# Refining a nanobody against an archaeal HEPN domain

The target was a HEPN domain-containing protein from Archaea, and the sequence used may represent just one domain of it. The binding site was a largely helical surface, with a few loop residues, that mixed aromatic and charged side chains.

Target sequence: MREEAEKWLRQALEDLATAKDTITTGHYYASAFWAEQAAEKALKALLIAGGKIERTHDLNELLEIIKEEIGLSVEEIRSEVIKLTLHYTISRYPDAANTIPYSLYSKEDAEELVKKAEKVIEWVKRNLH

Starting nanobody: QVQLQESGGGLVQAGGSLRLSCAASGSISSIIYTGWYRQAPGKQRELLASIVLGGGTGYADSVKDRFTISRDNAKNTVYLQINSLKPEDTAVYYCNSAIYTSSYDYFRYWGQGTQVTVSS

Folding the sequences together gives this model.
């Protein structure tokens, strides 16, 4: 596994840990933000290991590039990616929280997104060879 | 190169207050998240409070009526006001921040911690 890809995967795991921590403090929209970021970084780590650098924040785009450029079957995680990518706007626009009411995210929403991010990260780990 | 520096800890009597500071220095574009954690000897590190750039906050139930997180963007500093302190609050307090140093990448940073000791 390339050293750079490993660094990105570690950052993904840090983001996942923060997503879990912020559930314990009722900061559910922040948890959703970190869950999306965790999955994004994990998918980018896979691309970096395959010699690709992508700057998109759209997880659907990342998944298609992985399928086309790396040649992996991505269907195992497609439904998770579809749900997660809806939250990337918060991660790229630091003041976007003023446009999304904090109360729209429930604890259940955050927990589901964390589980989806975990599945994406586990899938990436299996394919980082 | 970014560094986080906690300060404001010390020895305080039960019922007292402290204001902890987490100051970021170096090449900083923005601080998008800061969490205040604590760890007492023999215990797991726990998240107490967090704040994001838009001002949203969250608190652990154990501290939500006594602790307040805030920030000063001009100083790149996040504060934790800790009131009505109890001996059980004795711990090392750490900050963790996600900081953009460019428009495309952020990194996570931990401070070295500041000791809070609450005497009965």
């Amino acid at each position: 596994m390339r050293e750079e890809a490993e660094k990105w995967l570690r950052q993904a795991l840090e983001d996942l840990a923060t997503a879990k921590d912020t559930i314990t403090t009722g900061h559910y929209y922040a948890s959703a933000f970190w869950a999306e970021q965790a999955a994004e970084k994990a998918l980018k780590a896979l691309l970096i290991a395959g010699g690709k650098i992508e700057r998109t924040h759209d997880l659907n785009e990342l998944l298609e590039i992985i399928k086309e450029e790396i040649g992996l079957s991505v269907e195992e995680i497609r439904s998770e990616v579809i749900k997660l990518t809806l939250h990337y706007t918060i991660s790229r626009y630091p003041d976007a929280a003023n446009t999304i009411p904090y109360s729209l995210y429930s604890k259940e929403d955050a927990e589901e997104l964390v589980k989806k991010a975990e599945k994406v990260i586990e899938w990436v780990k299996r394919n980082l060879h | 190169q970014v560094q986080l520096q906690e300060s404001g800890g010390g020895l305080v009597q039960a019922g007292g207050s402290l204001r902890l500071s987490c100051a970021a220095s170096g090449s900083i574009s923005s601080i998008i998240y800061t969490g205040w954690y604590r760890q007492a000897p023999g215990k797991q590190r726990e998240l107490l409070a967090s704040i994001v750039l838009g001002g949203g906050t969250g608190y652990a139930d154990s501290v939500k009526d006594r602790f307040t997180i805030s920030r000063d963007n001009a100083k790149n500093t996040v504060y934790l006001q800790i009131n009505s302190l109890k001996p059980e609050d004795t711990a090392v307090y750490y900050c963790n921040s996600a900081i953009y140093t460019s428009s495309y990448d952020y990194f996570r940073y931990w401070g070295q911690g500041t000791q809070v000791t609450v005497s009965s």

Residues are numbered sequentially along each chain, not by an antibody scheme. All structures and binding changes described here were computed, not measured in a laboratory.

At the start, the nanobody's CDR1 lay against target Phe33 and Trp34, CDR2 sat near target His27 and Tyr29, and CDR3 reached charged target residues including Asp15 and Lys41. Each round was built on, and compared with, the best design so far, called the reference.

## Round 1: G55A

Binder Gly55, in CDR2, only grazed target Tyr102. As I read the prediction, G55A was a gain for binding, and it entered the reference. The new methyl group packed against target Tyr29, probably adding useful nonpolar contact, although binder Tyr100 lost its hydrogen bond to target Arg92.

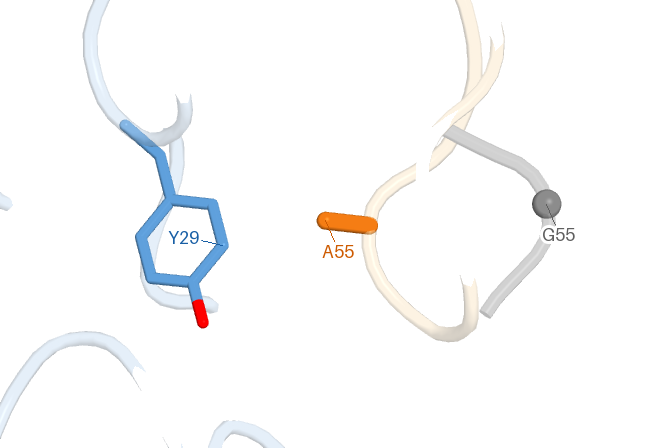
G55A near target Tyr29, with the old binder overlaid on the new pose, the old side chain gray, the new one orange and target residues blue. The close-ups each come from a single predicted structure, whose polar contacts are dashed; a bond that most other predictions lack is treated as absent in the text.

## Round 2: G58Y

Binder Gly58, also in CDR2, made glancing contact with target Thr25 and His27. Carrying G58Y, the binder was predicted to attach far less firmly, and the mutation was dropped. No reliable pose emerged, so the cause is uncertain, but there may have been no room for a ring.

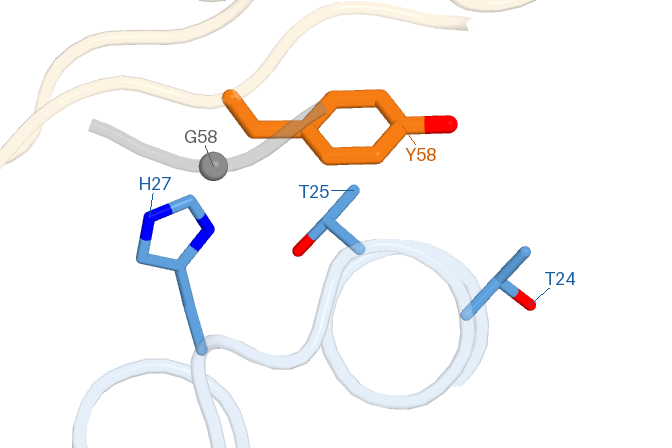
G58Y with target Thr24, Thr25 and His27.

## Round 3: A55L

Binder Ala55 rested against target Tyr29. With A55L, predicted affinity was compromised, so alanine stayed. Leucine touched both Tyr29 and Ala30 of the target, so the contacts alone did not explain the loss. Perhaps this spot accommodated a methyl group more easily than a bulky side chain.

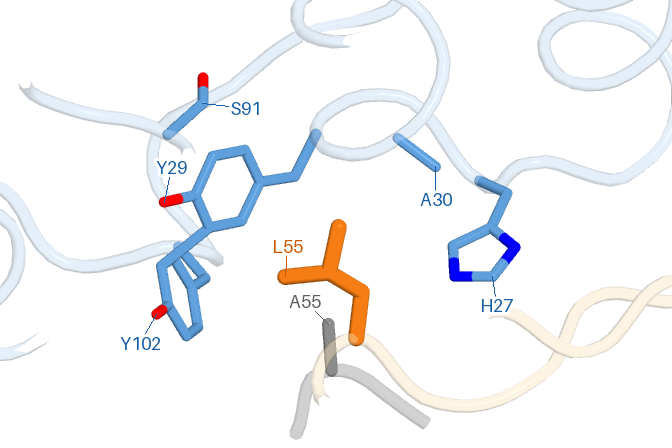
A55L with target His27, Tyr29, Ala30, Ser91 and Tyr102.

## Round 4: Y33I

In CDR1, binder Tyr33 packed against target Thr18 and Trp34. Predicted affinity for the Y33I variant fell sharply, and tyrosine was retained. The complex could not be modelled with confidence. A short, branched side chain plausibly could not replace the ring's broad surface.

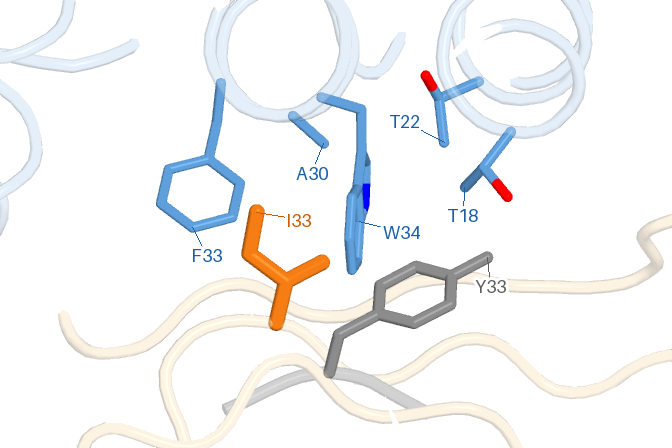
Y33I with target Thr18, Thr22, Ala30, Phe33 and Trp34.

## Round 5: V52Q

Binder Val52, in CDR2, lay against target His27 and Ala30. By my reading of the model, V52Q was a gain for binding, and it joined G55A in the reference. Glutamine packed on target Ala30 and Phe33 and hydrogen-bonded to target Trp34, so its longer reach probably helped. Elsewhere, binder Tyr33 gained contact with target Thr22 and binder Phe107 with target Trp8, while binder Tyr106 lost hydrogen bonds to target Asp15 and Gln37.

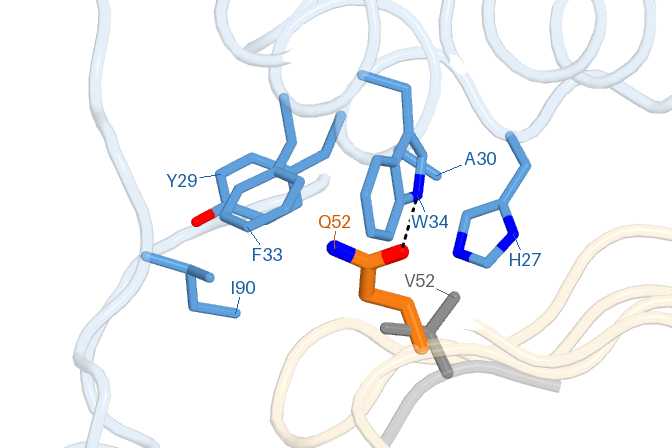
V52Q with target His27, Tyr29, Ala30, Phe33, Trp34 and Ile90.

## Round 6: G56E and Y104G

The backbone of binder Gly56, in CDR2, hydrogen-bonded to target His27. Binder Tyr104, in CDR3, packed on target Arg55 and made backbone hydrogen bonds to target His57 and Arg92. Carrying G56E and Y104G, the binder was expected to hold less firmly, and neither was kept.

Glu56 hydrogen-bonded to target His27 and Tyr29, but binder Ser50 lost its bond to His27, and Gly104 merely brushed target His57. Removing the ring may have hurt, though this round could not separate the two mutations.

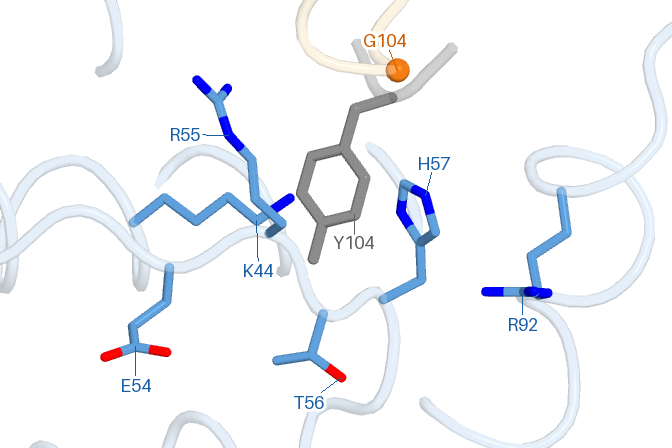
Y104G with target Lys44, Glu54, Arg55, Thr56, His57 and Arg92.

## Round 7: Q52T and Y100W

Binder Gln52 contacted target Ala30, Phe33 and Trp34, while binder Tyr100, in CDR3, leaned on target Arg92. With Q52T and Y100W together, modelled affinity was severely compromised, and the reference stood. Thr52 packed only on target His27, and Trp100 lay against target Pro94 instead of Arg92. Lost reach at position 52 was a plausible cause, but the larger ring could also have contributed.

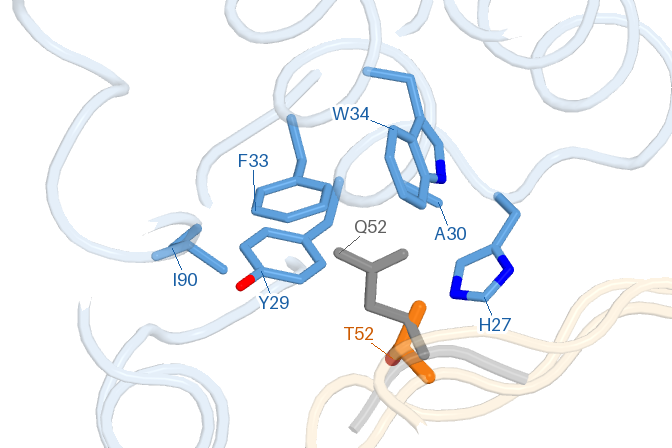
Q52T with target His27, Tyr29, Ala30, Phe33, Trp34 and Ile90.

## Round 8: A55V and F107Y

Binder Ala55 now packed on target Tyr29 and Tyr102, with a backbone hydrogen bond to target His27. Binder Phe107, in CDR3, covered target Trp8 and Gln11. Predicted affinity for the variant with A55V and F107Y went down, and both were discarded. Val55 kept the packing but lost the hydrogen bond, while Tyr107 left Trp8 and scarcely reached Gln11. Either could have been responsible, although crowding at position 55 would fit the leucine result.

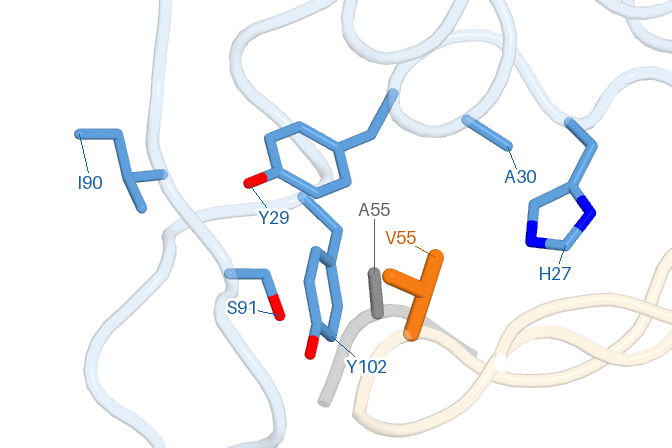
A55V with target His27, Tyr29, Ala30, Ile90, Ser91 and Tyr102.

## Round 9: G56E

Here binder Gly56, with its backbone hydrogen bond to target His27, was mutated alone. As I interpret the prediction, G56E was a loss for binding, so glycine remained. Glutamate hydrogen-bonded to His27 and packed on target Tyr29 and Tyr102, but neighbouring binder Ala55 lost its hold on His27 and Tyr29. The new side chain probably gained its contacts at the expense of the loop's fit.

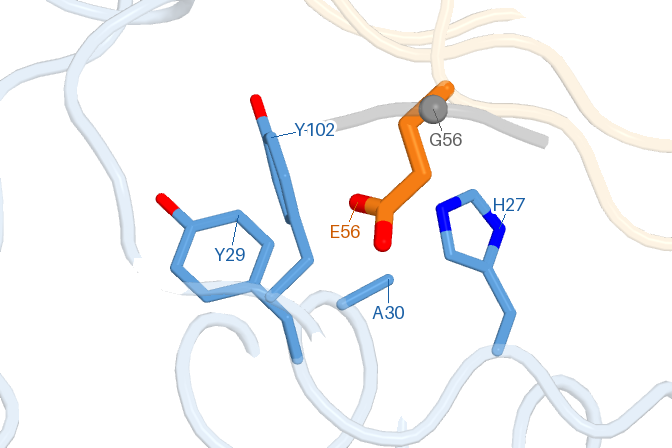
G56E with target His27, Tyr29, Ala30 and Tyr102.

## Round 10: S103P

Binder Ser103, in CDR3, only skimmed target Arg92. Carrying S103P, the binder was predicted to attach about as firmly, and the reference did not change. Proline made no lasting target contact. Binder Tyr106 regained its bonds to target Asp15 and Gln37, while binder Tyr104 and Trp110 lost theirs to target His57 and Glu14, respectively. These shifts may have cancelled out.

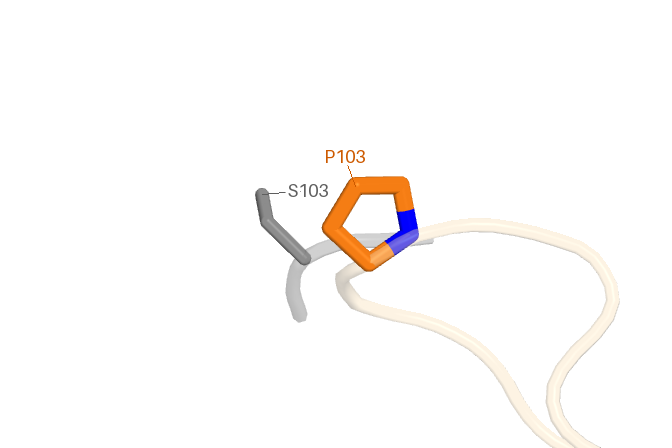
S103P, with no target residue close enough to be drawn.

## Round 11: F107Q

The ring of binder Phe107 sat against target Trp8 and Gln11. With F107Q, computed affinity was essentially unaltered, and phenylalanine stayed. Glutamine traded that packing for a hydrogen bond to target Gln11, suggesting that a polar contact could stand in for the ring.

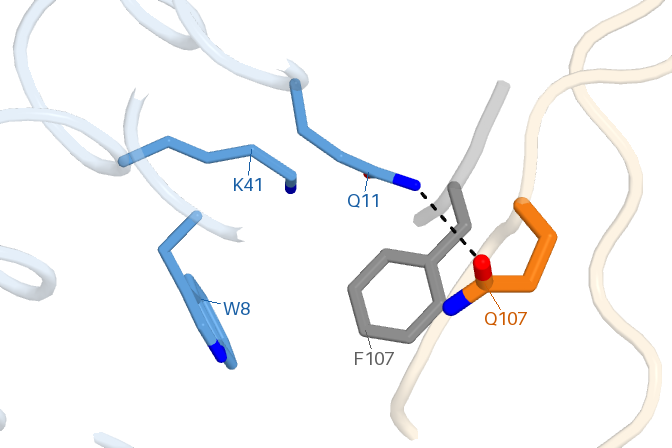
F107Q with target Trp8, Gln11 and Lys41.

## Round 12: I51P

Binder Ile51, in CDR2, hardly contacted target His27. Predicted affinity for the I51P variant dropped steeply, and it was set aside. Proline had no stable target contact, and its neighbours lost hydrogen bonds: binder Ser50 to target His27, and binder Gln52 to target Trp34. Proline restricts the backbone and lacks an amide hydrogen, so it probably distorted the strand supporting both.

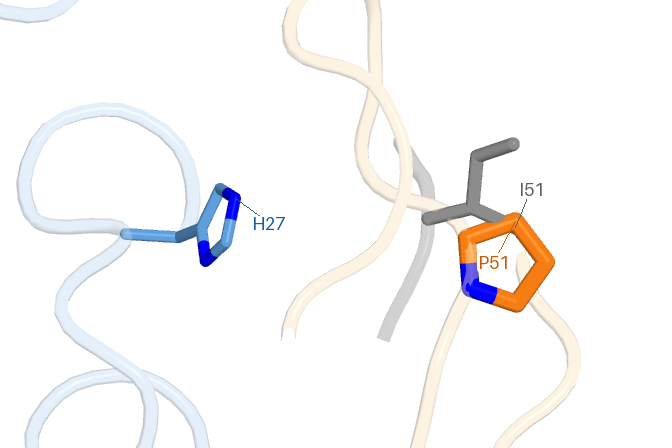
I51P with target His27.

## Round 13: Y104F and Y106T

Binder Tyr104 packed on target Arg55, with backbone hydrogen bonds to target His57 and Arg92. Nearby in CDR3, binder Tyr106 held target Lys41 through its backbone. To my eye, the model made Y104F with Y106T a gain for binding, and both entered the reference.

Phe104 gave up those backbone bonds but packed along target Arg55, Thr56 and His57. Thr106 kept the backbone bond to Lys41 and added a side-chain one. Broader packing and a hydroxyl suited to lysine could each have helped, but neither mutation was tested alone.

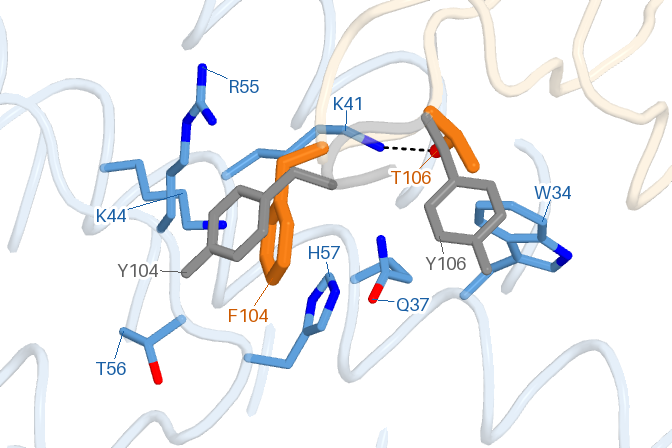
Y104F and Y106T with target Trp34, Gln37, Lys41, Lys44, Arg55, Thr56 and His57.

## Round 14: Y33L

Binder Tyr33 by now spanned target Thr18, Thr22 and Trp34. Carrying Y33L, the binder was expected to attach less firmly, so tyrosine stayed. Leucine reached only Trp34, and binder Gln52 slipped off target Phe33. Together with the isoleucine result, this suggested that the position needed the ring's size or shape as well as hydrophobicity.

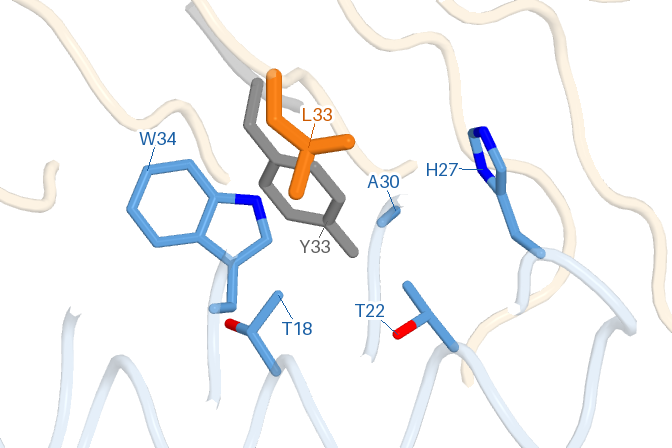
Y33L with target Thr18, Thr22, His27, Ala30 and Trp34.

## Round 15: Q52L

Binder Gln52 packed on target Ala30 and Phe33 and hydrogen-bonded to target Trp34. For Q52L, predicted affinity was about unaltered, and glutamine was retained. Leucine lost the hydrogen bond but packed on target Tyr29, Ala30 and Phe33. Reaching Phe33, which valine and threonine had not done, seemed to matter more than polarity.

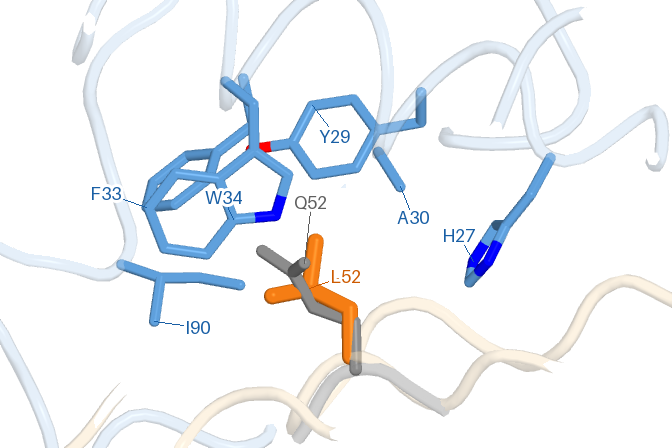
Q52L with target His27, Tyr29, Ala30, Phe33, Trp34 and Ile90.

## Round 16: Y59F

Binder Tyr59, in CDR2, formed a backbone-to-backbone hydrogen bond with target Thr25. Predicted affinity for the Y59F variant stayed about the same, and the mutation was not adopted. The bond persisted, presumably because it never involved the hydroxyl.

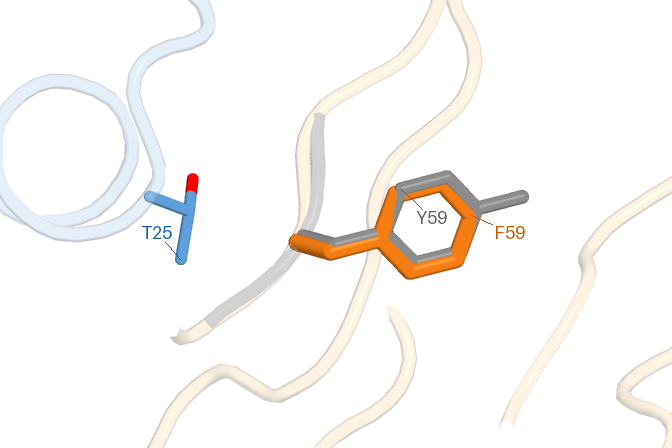
Y59F with target Thr25.

## What this target wants from a binder

The best design came from round 13 and carried V52Q, G55A, Y104F and Y106T. Its interface was modelled confidently, and its predicted binding was far better than that of the starting nanobody.

Final nanobody: QVQLQESGGGLVQAGGSLRLSCAASGSISSIIYTGWYRQAPGKQRELLASIQLGAGTGYADSVKDRFTISRDNAKNTVYLQINSLKPEDTAVYYCNSAIYTSSFDTFRYWGQGTQVTVSS

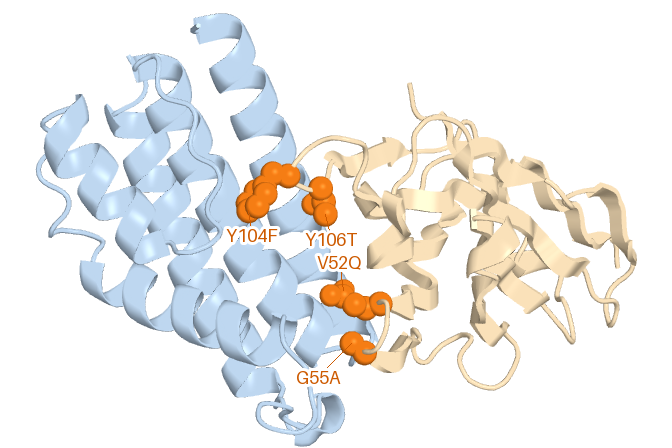
The final complex, with the target pale blue, the binder pale orange and side chains that differ from the start as orange spheres.

Around target Phe33 and Trp34, the predictions favored tyrosine at binder position 33 and a side chain with enough reach at 52, either glutamine or leucine. Beside target His27 and Tyr29, they favored a compact CDR2, with alanine at 55 and glycine at 56 and 58.

In CDR3, they favored the pairing of Phe104, against the target's Arg55 to His57 loop, with Thr106, bonded to target Lys41. Binder positions 59, 103 and 107 each tolerated a substitution. The final model also included salt bridges from binder Asp105 to target Lys44 and from binder Arg108 to target Asp15, plus framework contacts with target Asp21, though none of these binder residues was mutated.

The predictions argued against aliphatic replacements for binder Tyr33, proline at 51, and bulky side chains at 55, 56 or 58, even where that bulk added contacts.